# Mutating a minibinder against a Streptococcus ferus Aha1 family protein

The target is an Activator of Hsp90 ATPase 1 (Aha1) family protein from Streptococcus ferus.

Target sequence: MKINIASKDQFYNLSIQYEVDENVDEVWQLIATNSGFAKWFPELKIEDRADQKVLVFEMADFREEMTVRSYSPQRQIAYDWAGATITFTIEEIARGSQLVFEERIPKHFGNEFSTPSKDMAGWLVQNECLSHLLNGEKLPEVKKLQQKWESYVQSHIGDGN

Starting binder sequence: SPRPLTPEVVREIERRIERLIEAMARRAGKSVEDPEMQEHKEELLEALERARREGSAEAFLKALRDLADDQLVGMAAYHLAREGGLIEEEEQ

The two are predicted to dock like this:
């Protein structure tokens, strides 16, 4: 994975870029449909509302609906994420697809239970899992990955915790 | 303003603790009966009782923060604290 973390004004921008063996349709089915979410991010689903789609996060008693900002099959999905913005972009390449993930996250994101570095690290873990799934590889041990990626992000932004 | 820790509020938070532990176990690929999950549950329940005796949620909120070691558990923990009336709603 190619990882870039930038700081500008009141935001951090995390970019994660990698190539996968699967074609754009297979990538789309995994990242942007409910059957796909069940494989890598089971707390998420997409539901239709009158004239828009929403992303629903559910864990324990917590349920939150977030706006889907872009839904272009085989090309791009973007949505709100607890004050941040998430974007996945898919591009066709000679042998499979290129997946580009971006998170734009306010520096004041979160609360006493969450931080920008913890959230960005969580998305690094998710994208590593996606890369393994899309390349037919074993899923990594996620428990240790969160700590690794959190330390990595903290070293780049100086957000202690 | 934070809700007082009446017996009714304590029972409500205890039920939410159980659901949080269940969600954490599922996320870890473990049973709720796993010793690590039971240890987490016991730590939260002990902190809740201490908070009740002290008349302040601070002991419980600290234990809850210590448990929230990834982003998703942190979101669920925040929700528990907010819905339990232990912190004021800020911005969402």
């Amino acid at each position: 994975m190619k990882i870039n973390i930038a700081s500008k004004d009141q935001f951090y921008n995390l970019s994660i870029q990698y190539e996968v063996d699967e074609n754009v349709d297979e990538v789309w089915q995994l990242i942007a449909t409910n059957s796909g979410f069940a494989k890598w991010f089971p707390e998420l689903k997409i539901e239709d509302r009158a004239d828009q789609k929403v992303l629903v996060f559910e864990m324990a008693d917590f349920r939150e609906e977030m706006t889907v900002r872009s839904y272009s099959p085989q090309r791009q999905i973007a949505y709100d994420w607890a004050g941040a913005t998430i974007t996945f972009t898919i591009e066709e390449i000679a042998r499979g697809s290129q997946l580009v993930f971006e998170e734009r996250i306010p520096k004041h994101f979160g609360n006493e239970f969450s931080t920008p570095s913890k959230d960005m690290a969580g998305w690094l873990v998710q994208n590593e899992c996606l890369s393994h799934l899309l390349n037919g590889e074993k899923l990594p041990e996620v428990k240790k990955l969160q700590q690794k990626w959190e330390s990595y992000v903290q070293s780049h932004i100086g957000d202690g915790n | 303003s934070p809700r007082p820790l009446t017996p009714e509020v304590v029972r409500e938070i205890e039920r939410r603790i159980e659901r949080l532990i269940e969600a954490m176990a599922r996320r870890a690929g473990k049973s709720v009966e796993d010793p690590e999950m039971q240890e987490h549950k016991e730590e939260l329940l002990e902190a809740l009782e201490r908070a009740r005796r002290e008349g302040s949620a601070e002991a419980f909120l600290k234990a809850l923060r210590d448990l929230a070691d990834d982003q998703l558990v942190g979101m669920a923990a925040y929700h528990l604290a907010r819905e339990g009336g232990l912190i004021e709603e800020e911005e969402q």

Every structure and effect on binding described here is a computed estimate, not a measurement.

## R19H

Carrying R19H, the modelled complex appears more stable than with the starting binder, so this mutant becomes the working design. In binder helix 1, arginine forms a salt bridge with target D61. Histidine still rests against D61 but makes a hydrogen bond instead. A shorter, less flexible side chain may be easier to hold beside this loop.

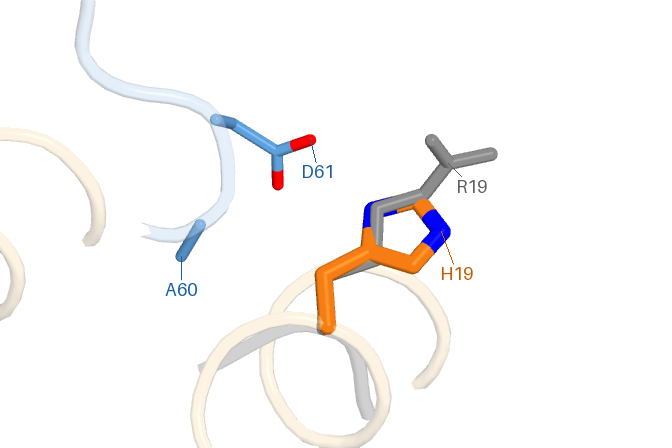
R19H near target A60 and D61, with the old side chain gray, the new one orange and target residues blue. These views use one predicted model apiece and draw its polar contacts as dashes; a bond that most other predictions lack is treated as absent in the text.

## L64F

As a result of L64F, much predicted affinity is lost, and leucine stays. Both side chains lie against target F113 from binder helix 3, while the mutant loses the salt bridge from binder R16 to target D61. The ring may be too bulky here, though the contacts hardly explain so large a drop.

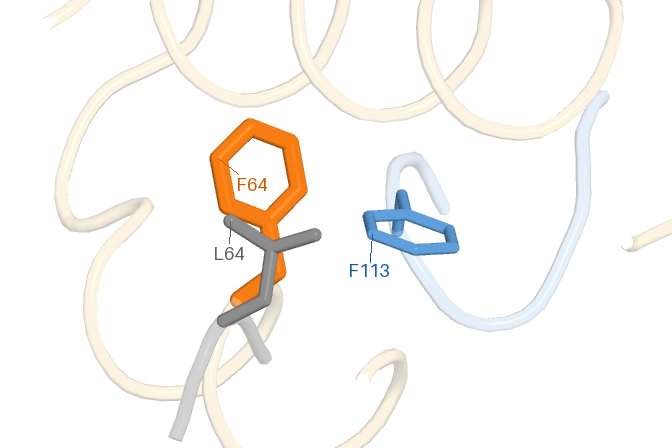
L64F beside target F113.

## D69V

The prediction places D69V about level with the working design, and it is not kept. This binder loop residue only grazes target K118, Q146 and E150 in either form, and aspartate also brushes K143. A new hydrogen bond from the binder's A68 backbone to target K118 brings no evident benefit.

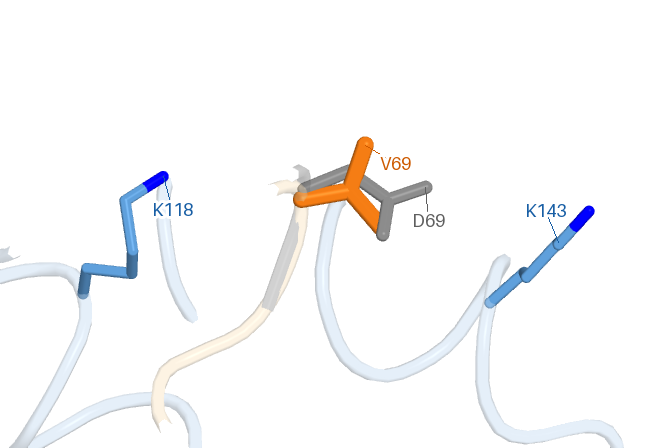
D69V near target K118 and K143.

## Q71A

Predicted affinity is essentially unaltered by Q71A, which is not adopted. Glutamine, in binder helix 4, hydrogen-bonds to target D119. Alanine gives up that bond but touches target K118 and D119. The bond probably adds little, as is common when water can serve as an alternative partner.

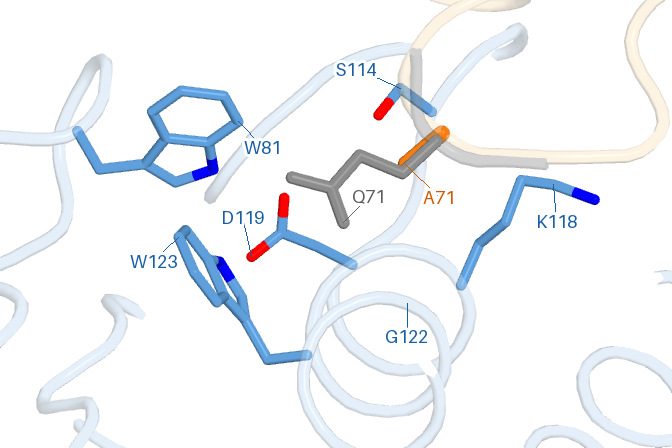
Q71A among target W81, K118, D119, G122 and W123.

## Q71Y

The Q71Y variant is predicted to bind more weakly than the working design, so glutamine remains. Tyrosine meets target W81, K118 and D119 but lacks the hydrogen bond to D119. Since alanine also lacks it without penalty, the likelier problem is fitting the ring together with its polar hydroxyl.

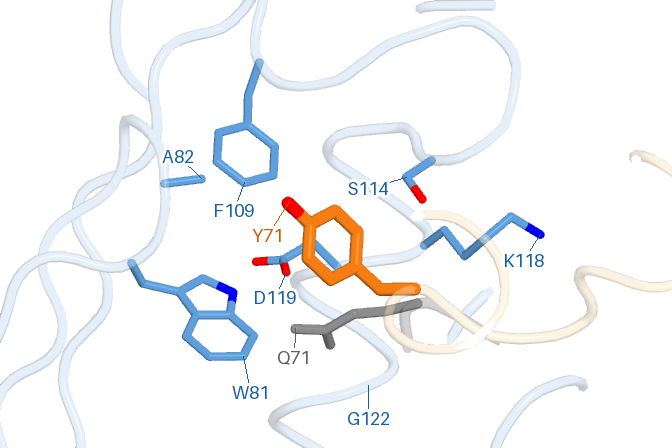
Q71Y with target W81, F109, K118 and D119.

## E91P

In terms of predicted binding, E91P is neither a gain nor a loss, and it is left out. Neither residue makes lasting contact with the target from the binder's tail, so the lost charge and stiffer backbone have little to act on.

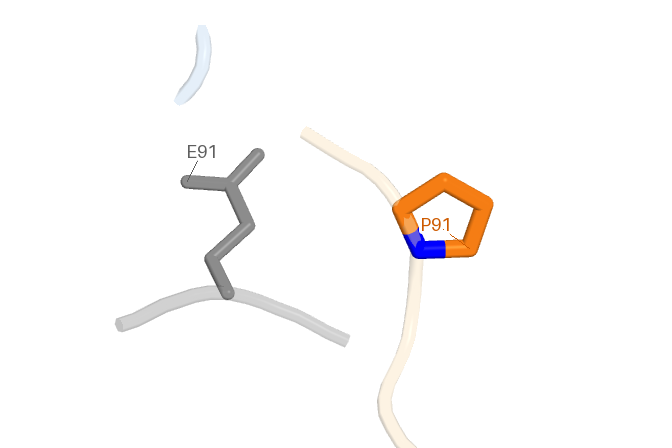
E91P, with the old binder laid onto the new pose and no target residue close enough to draw.

## Q71F

With Q71F, the modelled complex appears more stable, and this becomes the working design. Phenylalanine trades the hydrogen bond to target D119 for broad packing against target F41, W81, K118, D119, G122, W123 and Q126. Binder R27 also gains a hydrogen bond to target Q126.

The ring seems to fill an aromatic pocket that glutamine and alanine leave largely empty. Tyrosine differs only by a hydroxyl yet misses F41 and W123, suggesting that the pocket has no room or partner for that group.

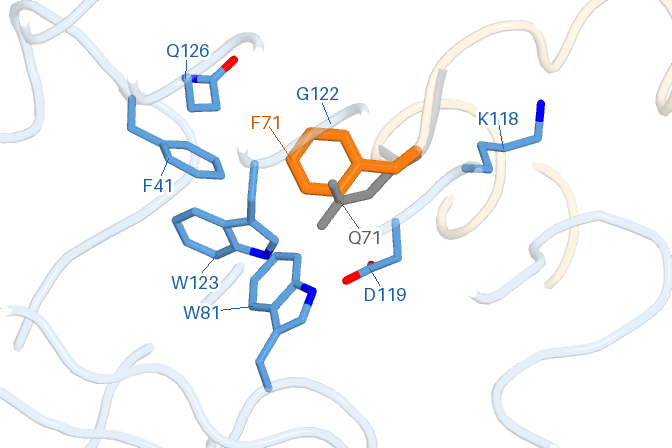
Q71F among target F41, W81, K118, D119, G122, W123 and Q126.

## L72F

L72F costs predicted affinity and is discarded. Leucine, in binder helix 4, nestles against target F41, E43, F57 and W81. Phenylalanine leaves E43 and reaches G122 and Q126, while binder F71 shifts away from target F41, G122 and W123 toward F109 and S114. The neighboring rings apparently compete for space.

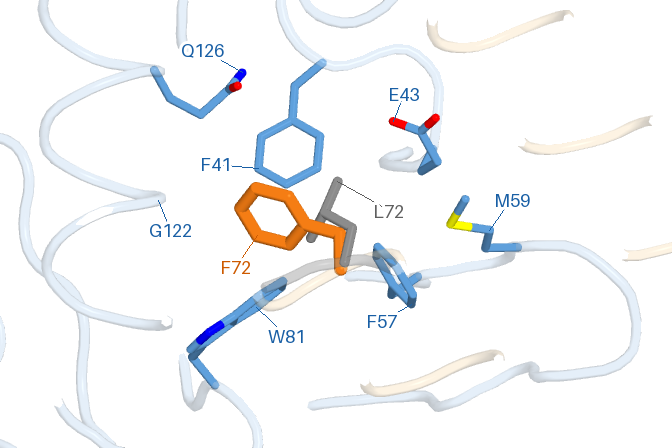
L72F among target F41, E43, F57, W81, G122 and Q126.

## A23K

A23K falls below the working design in the prediction, so alanine stays. Both residues contact target M59 and A60 from binder helix 1, but the surroundings rearrange. Binder R15 replaces R16 in the salt bridge to target D61, and binder R27 loses its hydrogen bond to target Q126. A long, charged side chain probably sits poorly against this nonpolar patch.

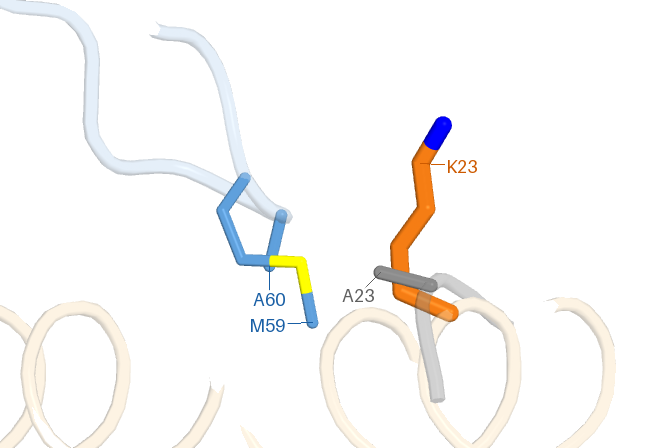
A23K against target M59 and A60.

## R65Q

Expected affinity is about the same with R65Q, and arginine is retained. From binder helix 3, arginine forms a salt bridge with target E112 and leans on F113. Glutamine keeps only the F113 contact, so the charge pair seems dispensable.

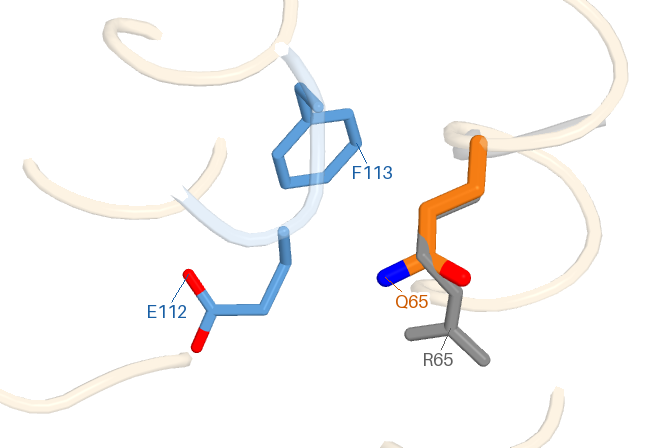
R65Q near target E112 and F113.

## I87M

The I87M variant is predicted to bind much like the working design and is not carried forward. Isoleucine, in the binder's final loop, merely skims target E112, whereas methionine reaches F113. Binder R16 meanwhile loses its salt bridge to target D61. These changes may cancel, or both may be minor.

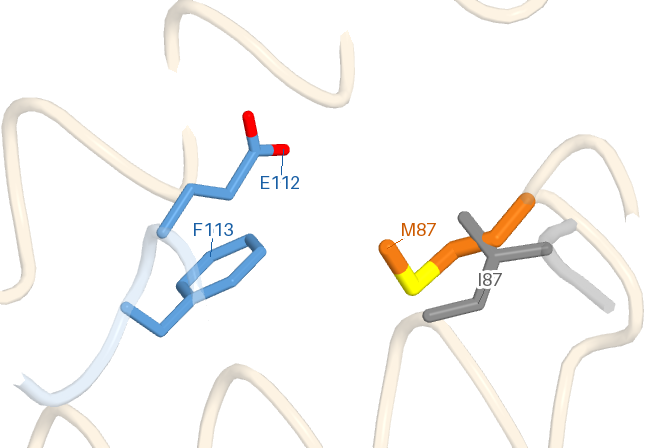
I87M near target E112 and F113.

## A77E

For predicted binding, A77E is a step backward, and it is dropped. Both side chains meet target F113 from binder helix 4, but glutamate brings a negative charge to an aromatic surface that cannot compensate for displaced water. That mismatch is a plausible cause, and binder L20 also loses touch with target A60.

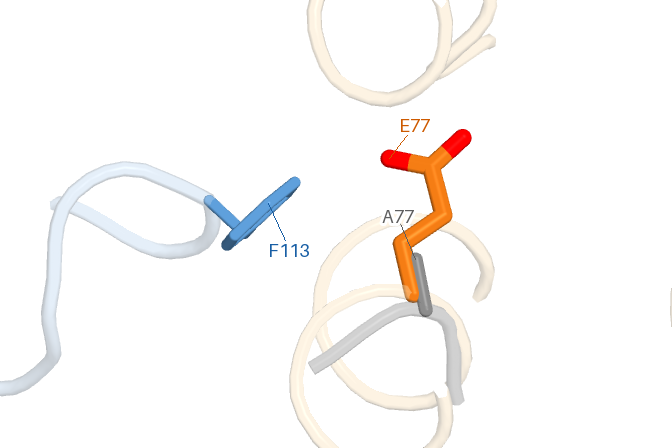
A77E against target F113.

## G74A

Carrying G74A, the complex is predicted to be more stable, making this the new working design. Glycine in binder helix 4 scarcely reaches target F113, while alanine's methyl group rests on it. Binder R27, L72 and V73 also gain contact with target M59. Alanine favors helices more than glycine does, so it may both fill a gap and steady the helix.

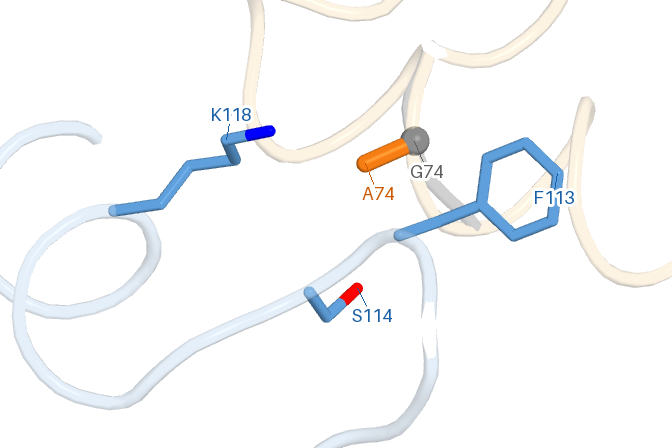
G74A near target F113, S114 and K118.

## L72F with A74 in place

With binder A74 present, L72F causes a large loss of predicted affinity, and leucine again stays. Phenylalanine keeps target F41, E43 and M59 and adds Q126, but loses F57 and W81. Binder H19 and R27 also slip off target A60 and M59, respectively. The details differ from the earlier L72F mutant, but both suggest that the ring fits poorly.

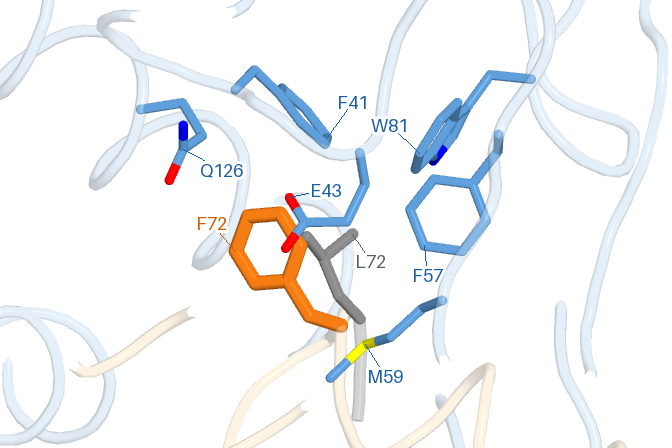
L72F among target F41, E43, F57, M59, W81 and Q126.

## H19N

H19N comes out about level with the working design in the prediction, and histidine is kept. Asparagine reproduces its packing on target A60 and D61 and its hydrogen bond to D61. A compact hydrogen-bonding side chain thus seems sufficient, with no need for a ring or for arginine's charge.

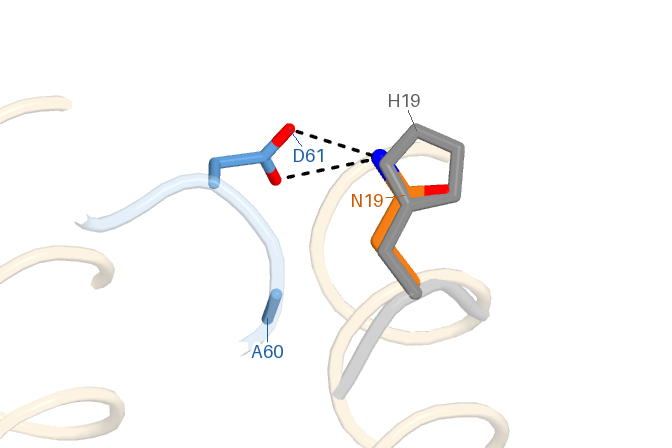
H19N beside target A60 and D61.

## F71L

Predicted affinity is severely compromised by F71L, so phenylalanine remains. Leucine touches target W81, D119 and G122 but loses F41, K118, W123 and Q126. A new salt bridge from binder D69 to target K143 does not make up the difference. Hydrophobicity alone seems insufficient here, and the flat ring's reach probably matters.

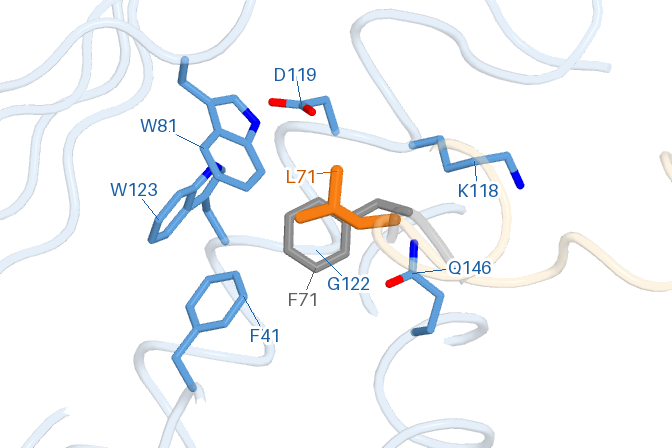
F71L among target F41, W81, K118, D119, G122 and W123.

## L72H

The L72H variant is a far weaker binder in the prediction and is set aside. Histidine keeps target F41 and adds Q126, but loses E43, F57, M59 and W81. Like phenylalanine, it puts a rigid ring where branched leucine fits, and its polarity is probably a further liability in this hydrophobic site.

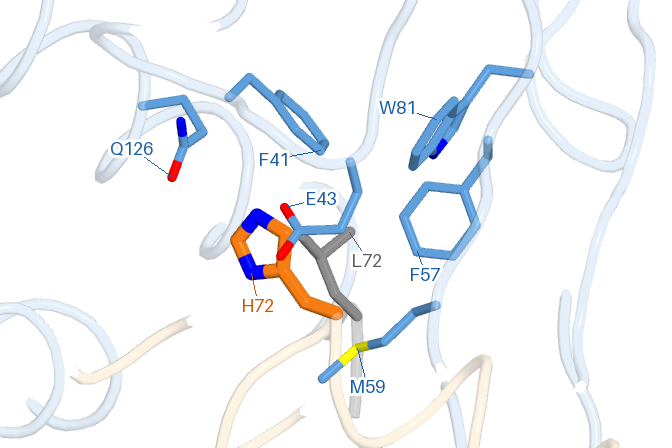
L72H among target F41, E43, F57, M59, W81 and Q126.

## The final design

The best design combines R19H, Q71F and G74A. It is predicted to bind far better than the starting binder, and its interface is modelled with confidence.

Final binder sequence: SPRPLTPEVVREIERRIEHLIEAMARRAGKSVEDPEMQEHKEELLEALERARREGSAEAFLKALRDLADDFLVAMAAYHLAREGGLIEEEEQ

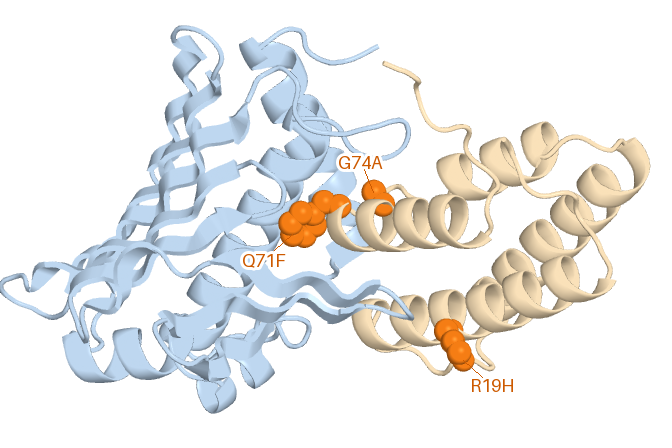
The whole final complex, with the target pale blue, the binder pale orange and side chains that differ from the start as orange spheres.

## What this target wants from a binder

The predictions favor an interface carried by binder helix 4. They prefer phenylalanine at position 71, among target F41, W81 and W123, and leucine at 72, against target F41, F57, M59 and W81. Binder M75 joins this core, though it is never varied.

Around target F113, the predictions favor alanine at binder positions 74 and 77 and leucine at 64. Along target M59 to D61, they favor alanine at binder position 23 and a compact hydrogen-bonding residue, histidine or asparagine, at 19. Binder positions 65, 69, 87 and 91 tolerate the mutations tried, so peripheral charges seem less important than close packing.

The choices to avoid, according to these predictions, are tyrosine or leucine at binder position 71, rings at 64 and 72, and charged side chains in place of the alanines at 23 and 77.